Fitting a minibinder to a bacterial hydratase

A tyrosine stands out at this site on 2-keto-4-pentenoate hydratase from Pseudoalteromonas, offering both a broad aromatic face and a hydrogen-bonding hydroxyl. Around it lies a largely helical surface of mixed hydrophobic and polar side chains, bordered by loops. A 63-residue minibinder was mutated against this surface, and each variant was compared with the incumbent, the leading design at that point. All structures and outcomes here were computed, and none was measured in an experiment.

The target sequence: MNNSIQLKLIATHLLAQREENPARSNFPKELVLDSTDDAIEVQKLMIYLNDQTVYGWKCMLPLDDGSIILAPLLHAPIKQAENCPLYTTNNKALIEPEIAFILQSDLPSNKTYTNEDVDTAFASAHLALELIQKRFDEDTPSTHIEKLADGLSNQGVYLGPQIDKAKAYKASTVNINVKQTELELNLAGVHPAELAQLPLYWAVNYLSAKGINLKAGQVFITGSYCGVVELNTDQLTTFSYEDLGSVSTTFLSK

The starting binder: MTNDETIKVLEQLQEDNKEKISHVGEGRLNAVIKIAQKMLDDGMVTSDEAILIMKNWIKVVAR

Computed backbone of the complex, before any changes:
């Protein structure tokens, strides 16, 4: 099987796994995916096959070992809805509390953007909840490259209220209270990049160099303050980011 | 082979193997056919390549 067909088979597998009966399954052993460049090409194929629609990106700074943390958001953000439907893992909603930045103007590919260019282009900040779905069997581990191609467990974003961008830019730490009917968590959140905007500067230029155009309206989420929070479904859930704002919804199992 | 004829071949491959495939596997093959349709219509794959993709997917879900 040549590499071009193998990447198309991988993209088809990963999209089909998202669209129908999302039971966790291992990455098929017949499919070889062992480079970052090929994983990014799979992401580009998945965008194309998703009616050429990408709603934004999840991104972090590269890890110390050079691993890339970057994936397209293939599902429209859920905005201000009373209910947030998602696929559960072990009967729990898996939620990452983050900050989102909204792109105001197009950023064409194959250009280098300064931090100031990026700051101007991302005109607003929002609270955001990344919706996590574990799609691979944990008993037979997949590689980082395979997870990268799959979109790093993303199944969507719940987009919260707009917040003060200057405060978002200063929020290296944030205390996050999470409250459900009989559950309350007080989490000492720390941004994994120190500052929420730093992944934007990296991701915009990385994507530009890969020939990916960024379009106004796209949502960029830049890392969880608290890792993954496991929550009950069918209960009103409120995330309060100290000094920034709050977001509420009820997670419903699909 | 036309794209329509190719899709009929994919659907026949699915039907020929249906006793080996779970309900979850059937749902995934339905999604594969929809994706293959788009790739065929857009000239991303030939008929032979679409058939190869479907045959490989049947092996994945039949195990």
């Amino acid at each position: 099987m040549n590499n071009s067909i193998q990447l198309k088979l991988i993209a088809t597998h990963l999209l089909a796994q998202r669209e129908e009966n999302p039971a966790r399954s291992n990455f098929p052993k017949e499919l070889v995916l062992d480079s970052t460049d090929d994983a990014i090409e799979v992401q580009k194929l998945m965008i194309y096959l998703n009616d050429q629609t990408v709603y934004g990106w999840k991104c972090m700074l590269p890890l110390d070992d050079g691993s890339i943390i970057l994936a397209p958001l293939l599902h429209a953000p859920i905005k201000q809805a009373e209910n947030c439907p998602l696929y559960t893992t072990n009967n729990k909603a898996l939620i990452e509390p983050e900050i989102a930045f909204i792109l105001q103007s197009d950023l064409p590919s194959n250009k280098t953007y300064t931090n100031e260019d990026v700051d101007t282009a991302f005109a607003s900040a929002h609270l955001a909840l990344e919706l996590i779905q574990k799609r691979f069997d944990e008993d037979t581990p997949s590689t980082h490259i395979e997870k990268l191609a799959d979109g790093l467990s993303n199944q969507g974003v719940y987009l919260g209220p707009q917040i003060d961008k200057a405060k978002a830019y200063k929020a290296s730490t944030v205390n996050i209270n999470v409250k459900q009917t009989e559950l309350e968590l007080n989490l000492a959140g720390v941004h994994p990049a120190e500052l929420a905007q730093l992944p934007l500067y990296w991701a915009v230029n990385y994507l530009s160099a890969k020939g990916i155009n960024l379009k106004a309206g796209q949502v960029f989420i830049t890392g969880s303050y608290c890792g993954v929070v496991e929550l009950n479904t069918d209960q009103l859930t409120t995330f309060s980011y100290e000094d920034l704002g709050s977001v509420s919804t009820t997670f419903l199992s699909k | 082979m036309t794209n329509d004829e190719t899709i009929k071949v994919l659907e026949q491959l699915q039907e020929d193997n249906k006793e080996k495939i779970s309900h979850v596997g059937e749902g995934r093959l339905n999604a594969v056919i929809k994706i293959a349709q788009k790739m065929l219509d857009d000239g991303m794959v030939t008929s032979d390549e679409a058939i190869l993709i479907m045959k490989n997917w049947i092996k994945v879900v039949a195990r």

In the starting model, the binder's second helix ran from the target's A23 and S25, past A16 and T12, to L49 and the tyrosine, Y48. A binder loop lay against the target's K8, and the third helix covered the target's I5, L9, H13 and P28.

The first variant changed R to L at position 28, in the binder's second helix, and was predicted to be damaging. The arginine had hydrogen-bonded to the target's S25 and the backbone of A23. Leucine can make neither bond and could not be placed reliably in the model, which suggests that this polar edge needed a long, polar partner.

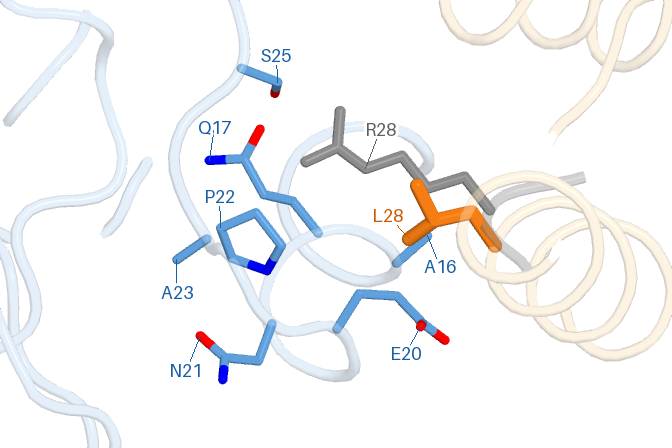
R to L at binder position 28 near the target's E20, A23 and S25, with the old side chain in gray, the new one in orange and target residues in blue. Throughout, dashed lines are the polar contacts of just the one model drawn; a bond that most other predictions lack is treated as absent in the text.

Next came two mutations in the third helix, I to M at position 53 and W to Y at position 57. The result was a large predicted gain. Isoleucine had touched only the target's L9, whereas the longer, flexible methionine also reached I5 and K8. Tryptophan had rested on the target's T12, H13 and A16, and tyrosine instead lay against L9 and H13, hydrogen-bonding to the histidine.

The whole binder shifted as well. Its R28 formed a salt bridge with the target's E20, its N56 moved from L9 to M1, and its V60 picked up E30. Binder A31 left the target's A16, and binder M44 lost a backbone hydrogen bond to K8. The gain may owe something to either mutation or to the new seating, and both mutations were carried forward.

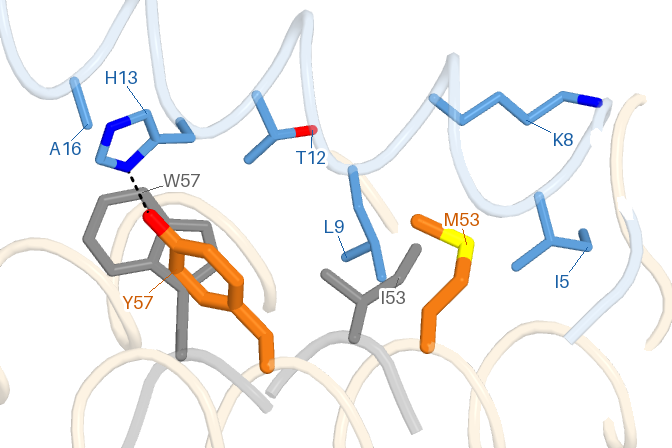
I to M at position 53 and W to Y at position 57, with the target's I5, K8, L9, T12, H13 and A16.

Changing M to F at position 39 together with L to E at position 52 also came out ahead in the prediction. In the second helix, phenylalanine kept methionine's contacts with the target's K8 and L49 and added Y48, plausibly because a flat ring suits a patch made of leucine, tyrosine and the carbon stem of a lysine. In the third helix, glutamate met the target's M1, where leucine had found no lasting partner. Binder V32 loosened from the target's T12. The credit could not be divided, and both mutations joined the incumbent.

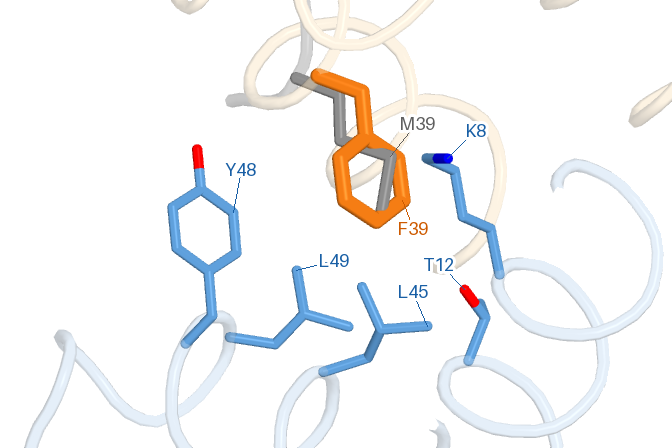
M to F at position 39, among the target's K8, L45, Y48 and L49.

A single mutation, I to T at position 35 in the second helix, was predicted to be advantageous. Like isoleucine, threonine sat against the target's T12 and L49, but it also hydrogen-bonded to T12. Both side chains branch at the beta carbon, so threonine probably preserved the fit while answering the target's hydroxyl with one of its own. T35 was kept.

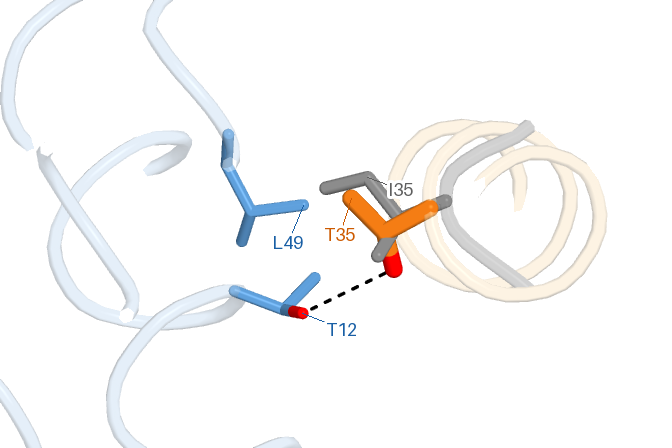
I to T at position 35, beside the target's T12 and L49.

The following variant combined D to N at position 42 with Y to E at position 57. It was predicted to be tolerated, and the incumbent stayed. Asparagine retained aspartate's hydrogen bond to the target's Y48, though not its close packing. Glutamate reproduced tyrosine's contacts with the target's L9 and H13, hydrogen bond included. Binder M53 lost the target's L9, while small contacts appeared with E20, H13 and M1. In this pairing, at least, neither the charge at 42 nor the ring at 57 seemed essential.

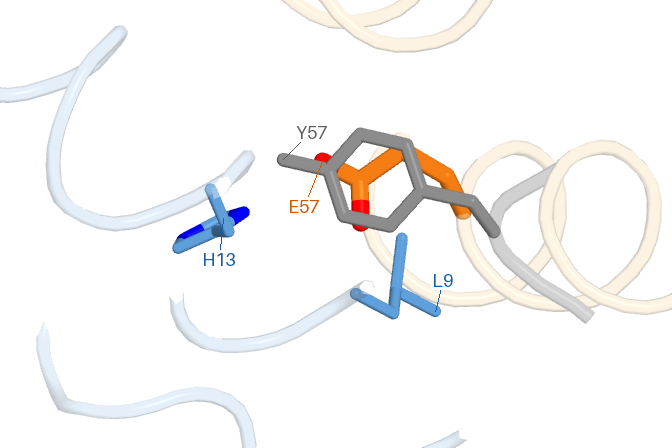
Y to E at position 57, next to the target's L9 and H13.

Replacing V with I at position 32, in the second helix, made no real difference to the prediction. Valine had only grazed the target's L9 and T12. Isoleucine's extra carbon brought it firmly against both, and binder R28 gained contact with the target's H13, but the added packing earned it no place in the incumbent.

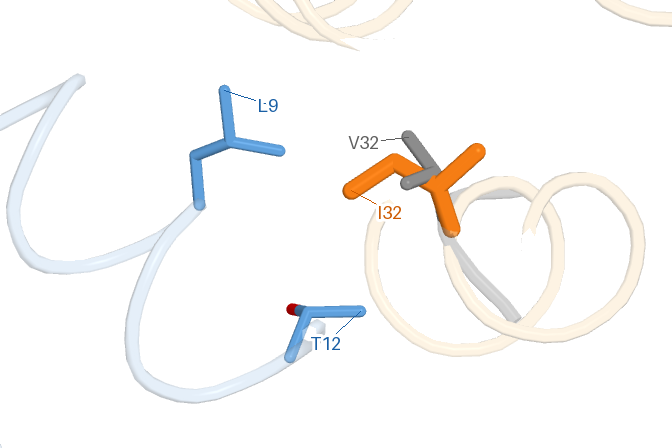
V to I at position 32, with the target's L9 and T12.

Shortening E to D at position 49, in the third helix, was likewise neutral in the prediction. Both acids leaned on the target's I5, and binder R28 settled closer against the target's E20. An isoleucine offers no polar partner to either acid, which may be why the exact length mattered little.

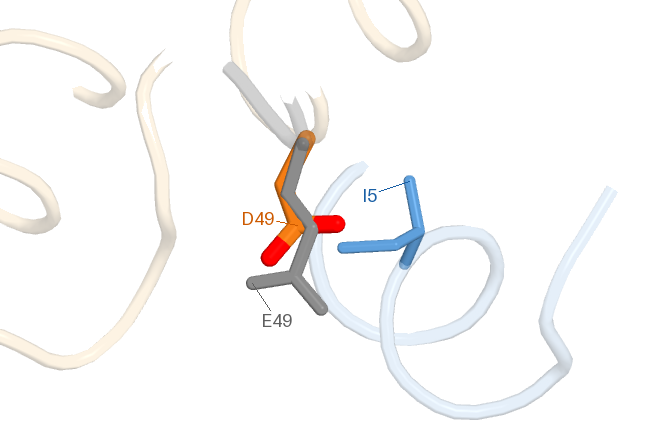
E to D at position 49, against the target's I5.

M to L at position 44, in the loop, was paired with N to M at position 56, in the third helix, and the prediction stayed level. Leucine held on to the target's Y48 but gave up methionine's contact with K8. The new methionine at 56 kept the target's M1 and added L9, while binder M53 lost L9. Contacts seemed to have been traded, and neither mutation was kept.

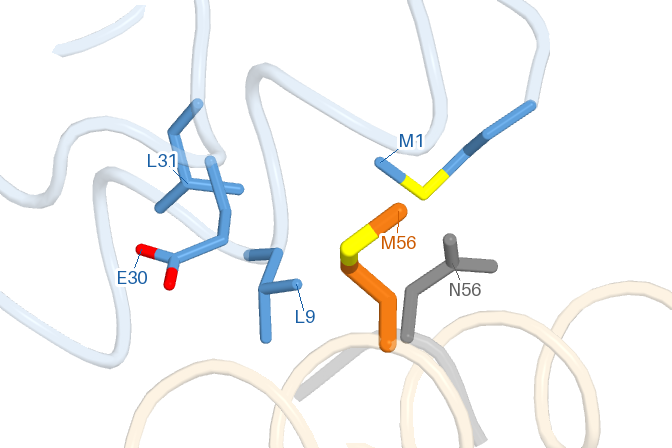
N to M at position 56, with the target's M1, L9, E30 and L31.

Another variant changed E to Y at position 52 and M to Y at position 53, and it came out behind in the prediction. By this stage E52 only brushed the target's M1, N2 and I5, and its replacement rested against M1. Y53 kept methionine's contacts with the target's I5 and L9, added K8 and hydrogen-bonded to T12. These richer contacts did not explain the loss. The rigid rings may have been hard to accommodate, though neither could be blamed individually.

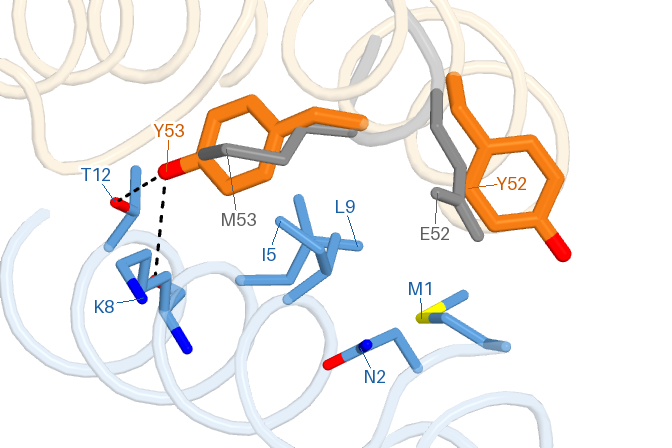
E to Y at position 52 and M to Y at position 53, with the target's M1, N2, I5, K8, L9 and T12.

On its own, M to W at position 53 gave a predicted loss. Tryptophan touched the target's K8 in addition to I5 and L9, but further along the helix binder N56 lost the target's M1 and binder V60 lost L31. A reasonable inference, consistent with the tyrosine variant, is that a bulky ring here disturbs how the third helix sits, while methionine can bend to fit.

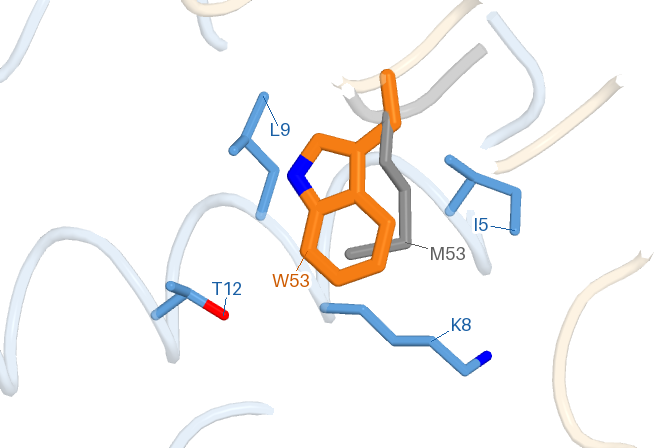
M to W at position 53, among the target's I5, K8, L9 and T12.

Swapping K for Q at position 38, in the second helix, was predicted to be tolerated. Lysine had lain across the target's Y48 and L49. With glutamine that packing gave way to a backbone hydrogen bond with Y48, apparently an even exchange, so the lysine remained.

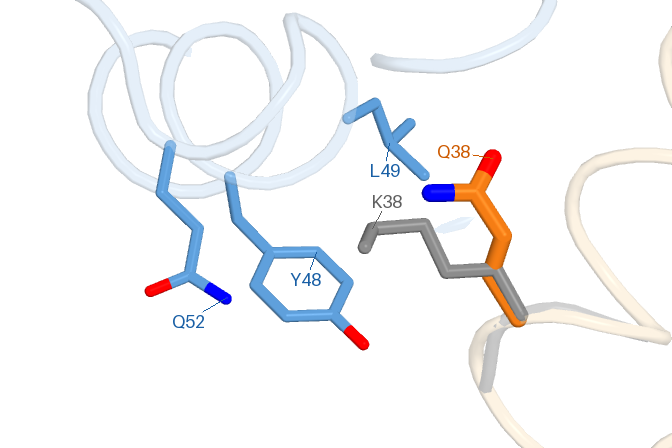
K to Q at position 38, near the target's Y48, L49 and Q52.

The combination of V to I at position 24 and M to Q at position 44 left the prediction essentially unchanged. Position 24, in the second helix, only skimmed the target's E20 with either side chain. Glutamine at 44 reduced methionine's contacts with the target's K8 and Y48 to a light touch, hinting that this loop residue bore little of the load. Neither was adopted.

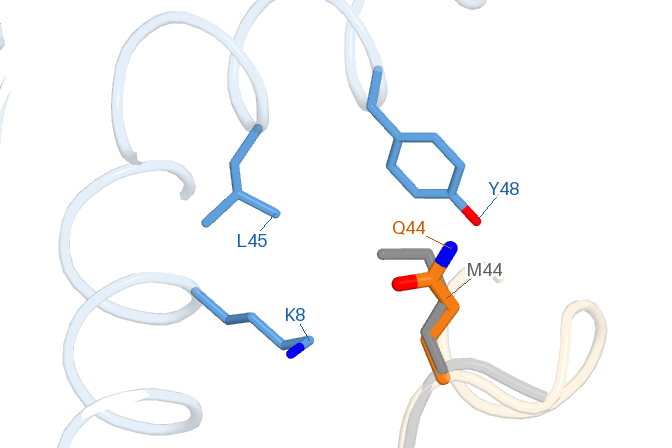
M to Q at position 44, with the target's K8, L45 and Y48.

Q to R at position 37 with V to I at position 60 brought neither a predicted gain nor a loss. Position 37, in the second helix, stayed clear of the target before and after. Isoleucine at 60 met the same target loop residues as valine, P28, E30 and L31, so either branched hydrocarbon seemed to serve. Minor contacts with the target's E20, T12 and M1 appeared, binder M53 slipped off L9, and the incumbent stood.

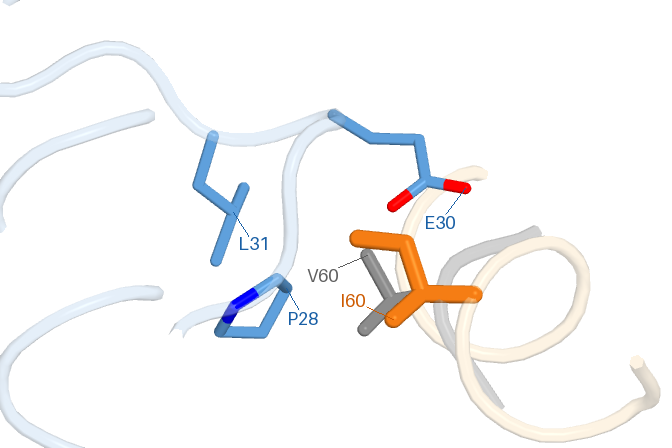
V to I at position 60, against the target's P28, E30 and L31.

Changing M to F at position 44 was tolerated in the prediction and was not carried forward. The ring touched the target's Y48 but not K8, just as leucine had. With glutamine also accepted, this loop position appeared to have little preference among the side chains tried.

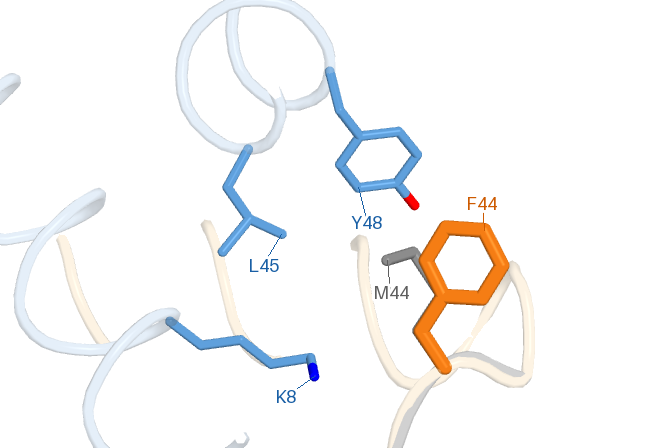
M to F at position 44, near the target's K8, L45 and Y48.

Reversing the charge, R to E at position 28, was predicted to be damaging. The salt bridge with the target's E20 disappeared, and the new glutamate lay against A16 and E20, putting two negative charges close together. Binder A31 and V32 gained contact with the target's A16 and T12, but binder T35 lost its hydrogen bond to T12 and binder Y57 came away from H13 altogether. Repulsion probably unsettled the interface. Together with the leucine result, this pointed to arginine as an anchor for this edge.

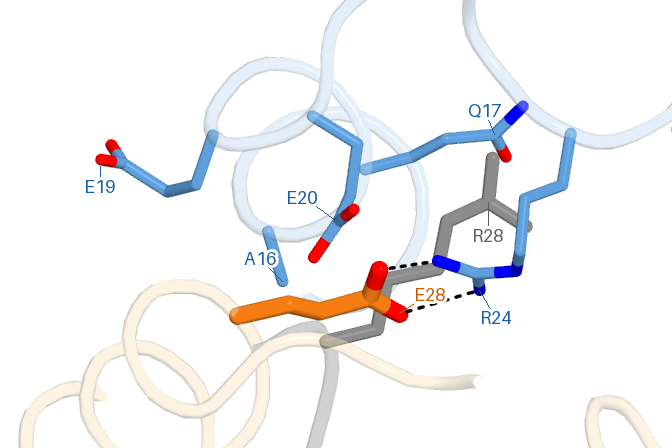
R to E at position 28, with the old binder laid onto the new pose and the target's A16, Q17, E19, E20 and R24 drawn.

With V to F at position 32, the variant drew level with the incumbent in the prediction and did not replace it. Phenylalanine pressed against the target's L9 and T12, which valine had hardly reached, and binder R28 and E52 made new contacts with the target's H13, E20 and M1. Binder T35, however, lost its hydrogen bond to T12, which may have offset the additions. As with isoleucine, more bulk here gave no net benefit.

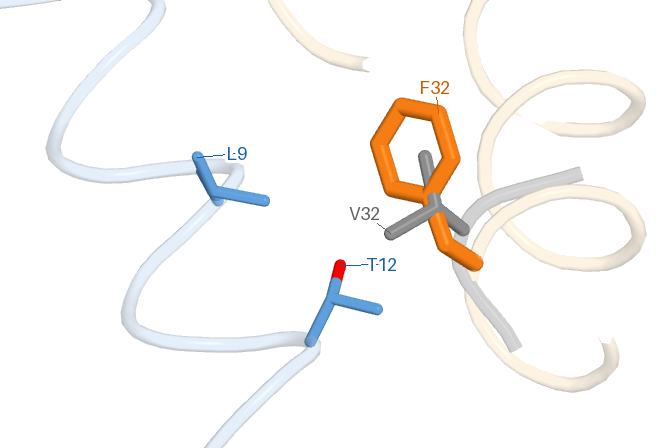
V to F at position 32, beside the target's L9 and T12.

Removing a charge, E to Q at position 52, had no appreciable predicted effect, and glutamate stayed. It had made only glancing contact with the target's M1, N2 and I5, and glutamine made none that persisted. The charge at this fringe position therefore seemed unimportant.

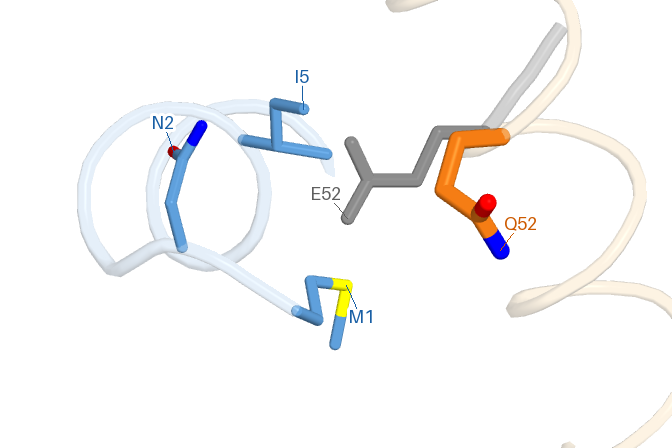
E to Q at position 52, near the target's M1, N2 and I5.

Pairing F to L at position 39 with Y to W at position 57 produced a large predicted loss. Leucine kept the target's K8 and Y48 but no longer reached L49. Tryptophan still touched the target's L9 and H13 and spread onto P28 and L31, but the hydrogen bond to H13 was gone, and binder V60 lost L31. Both mutations removed a residue introduced in an earlier gain. An underfilled patch at 39 and crowding at 57 are both plausible causes, and this variant could not separate them.

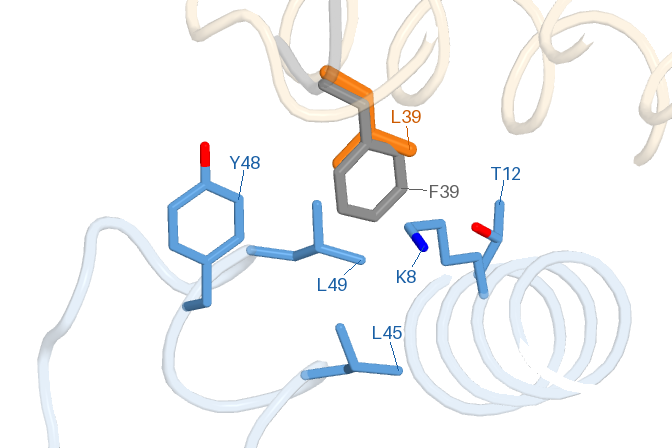
F to L at position 39, among the target's K8, L45, Y48 and L49.

The best design overall was thus the incumbent carrying five mutations: I to T at 35, M to F at 39, L to E at 52, I to M at 53 and W to Y at 57. It came out far ahead of the start in the prediction, and its interface was modelled with confidence.

Its sequence: MTNDETIKVLEQLQEDNKEKISHVGEGRLNAVIKTAQKFLDDGMVTSDEAIEMMKNYIKVVAR

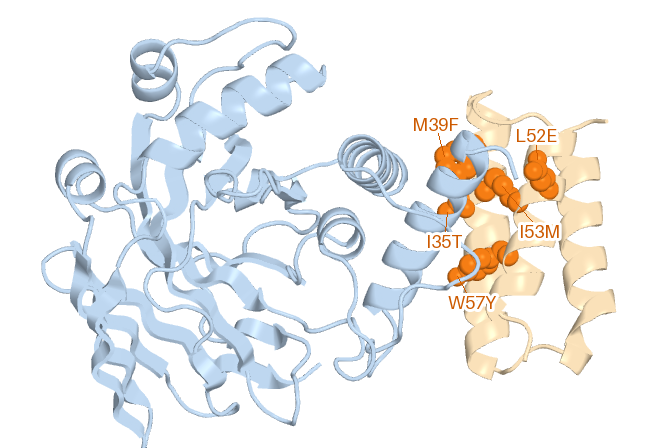
The whole final complex, with the target in pale blue, the binder in pale orange and the side chains that differ from the start as orange spheres.

Against this target, the predictions favor arginine at binder position 28 to pair with the target's E20, and threonine at 35 to hydrogen-bond with T12 while touching L49. They also favor phenylalanine at 39 among the target's K8, Y48 and L49, flexible methionine at 53 over I5 and L9, and a side chain at 57 that can hydrogen-bond to H13, such as tyrosine, although the gains at those three positions came from paired mutations. A hydrogen-bonding residue at 42 facing the target's Y48 and a small branched one at 60 facing P28, E30 and L31 complete the modelled interface, while binder positions 32, 38, 44 and 49 allow some latitude. The predictions argue against leucine or an acid at 28, large rings at 53, and leucine at 39 combined with tryptophan at 57. They reward side chains matched to their partners in size and polarity more than those that simply touch more of the target.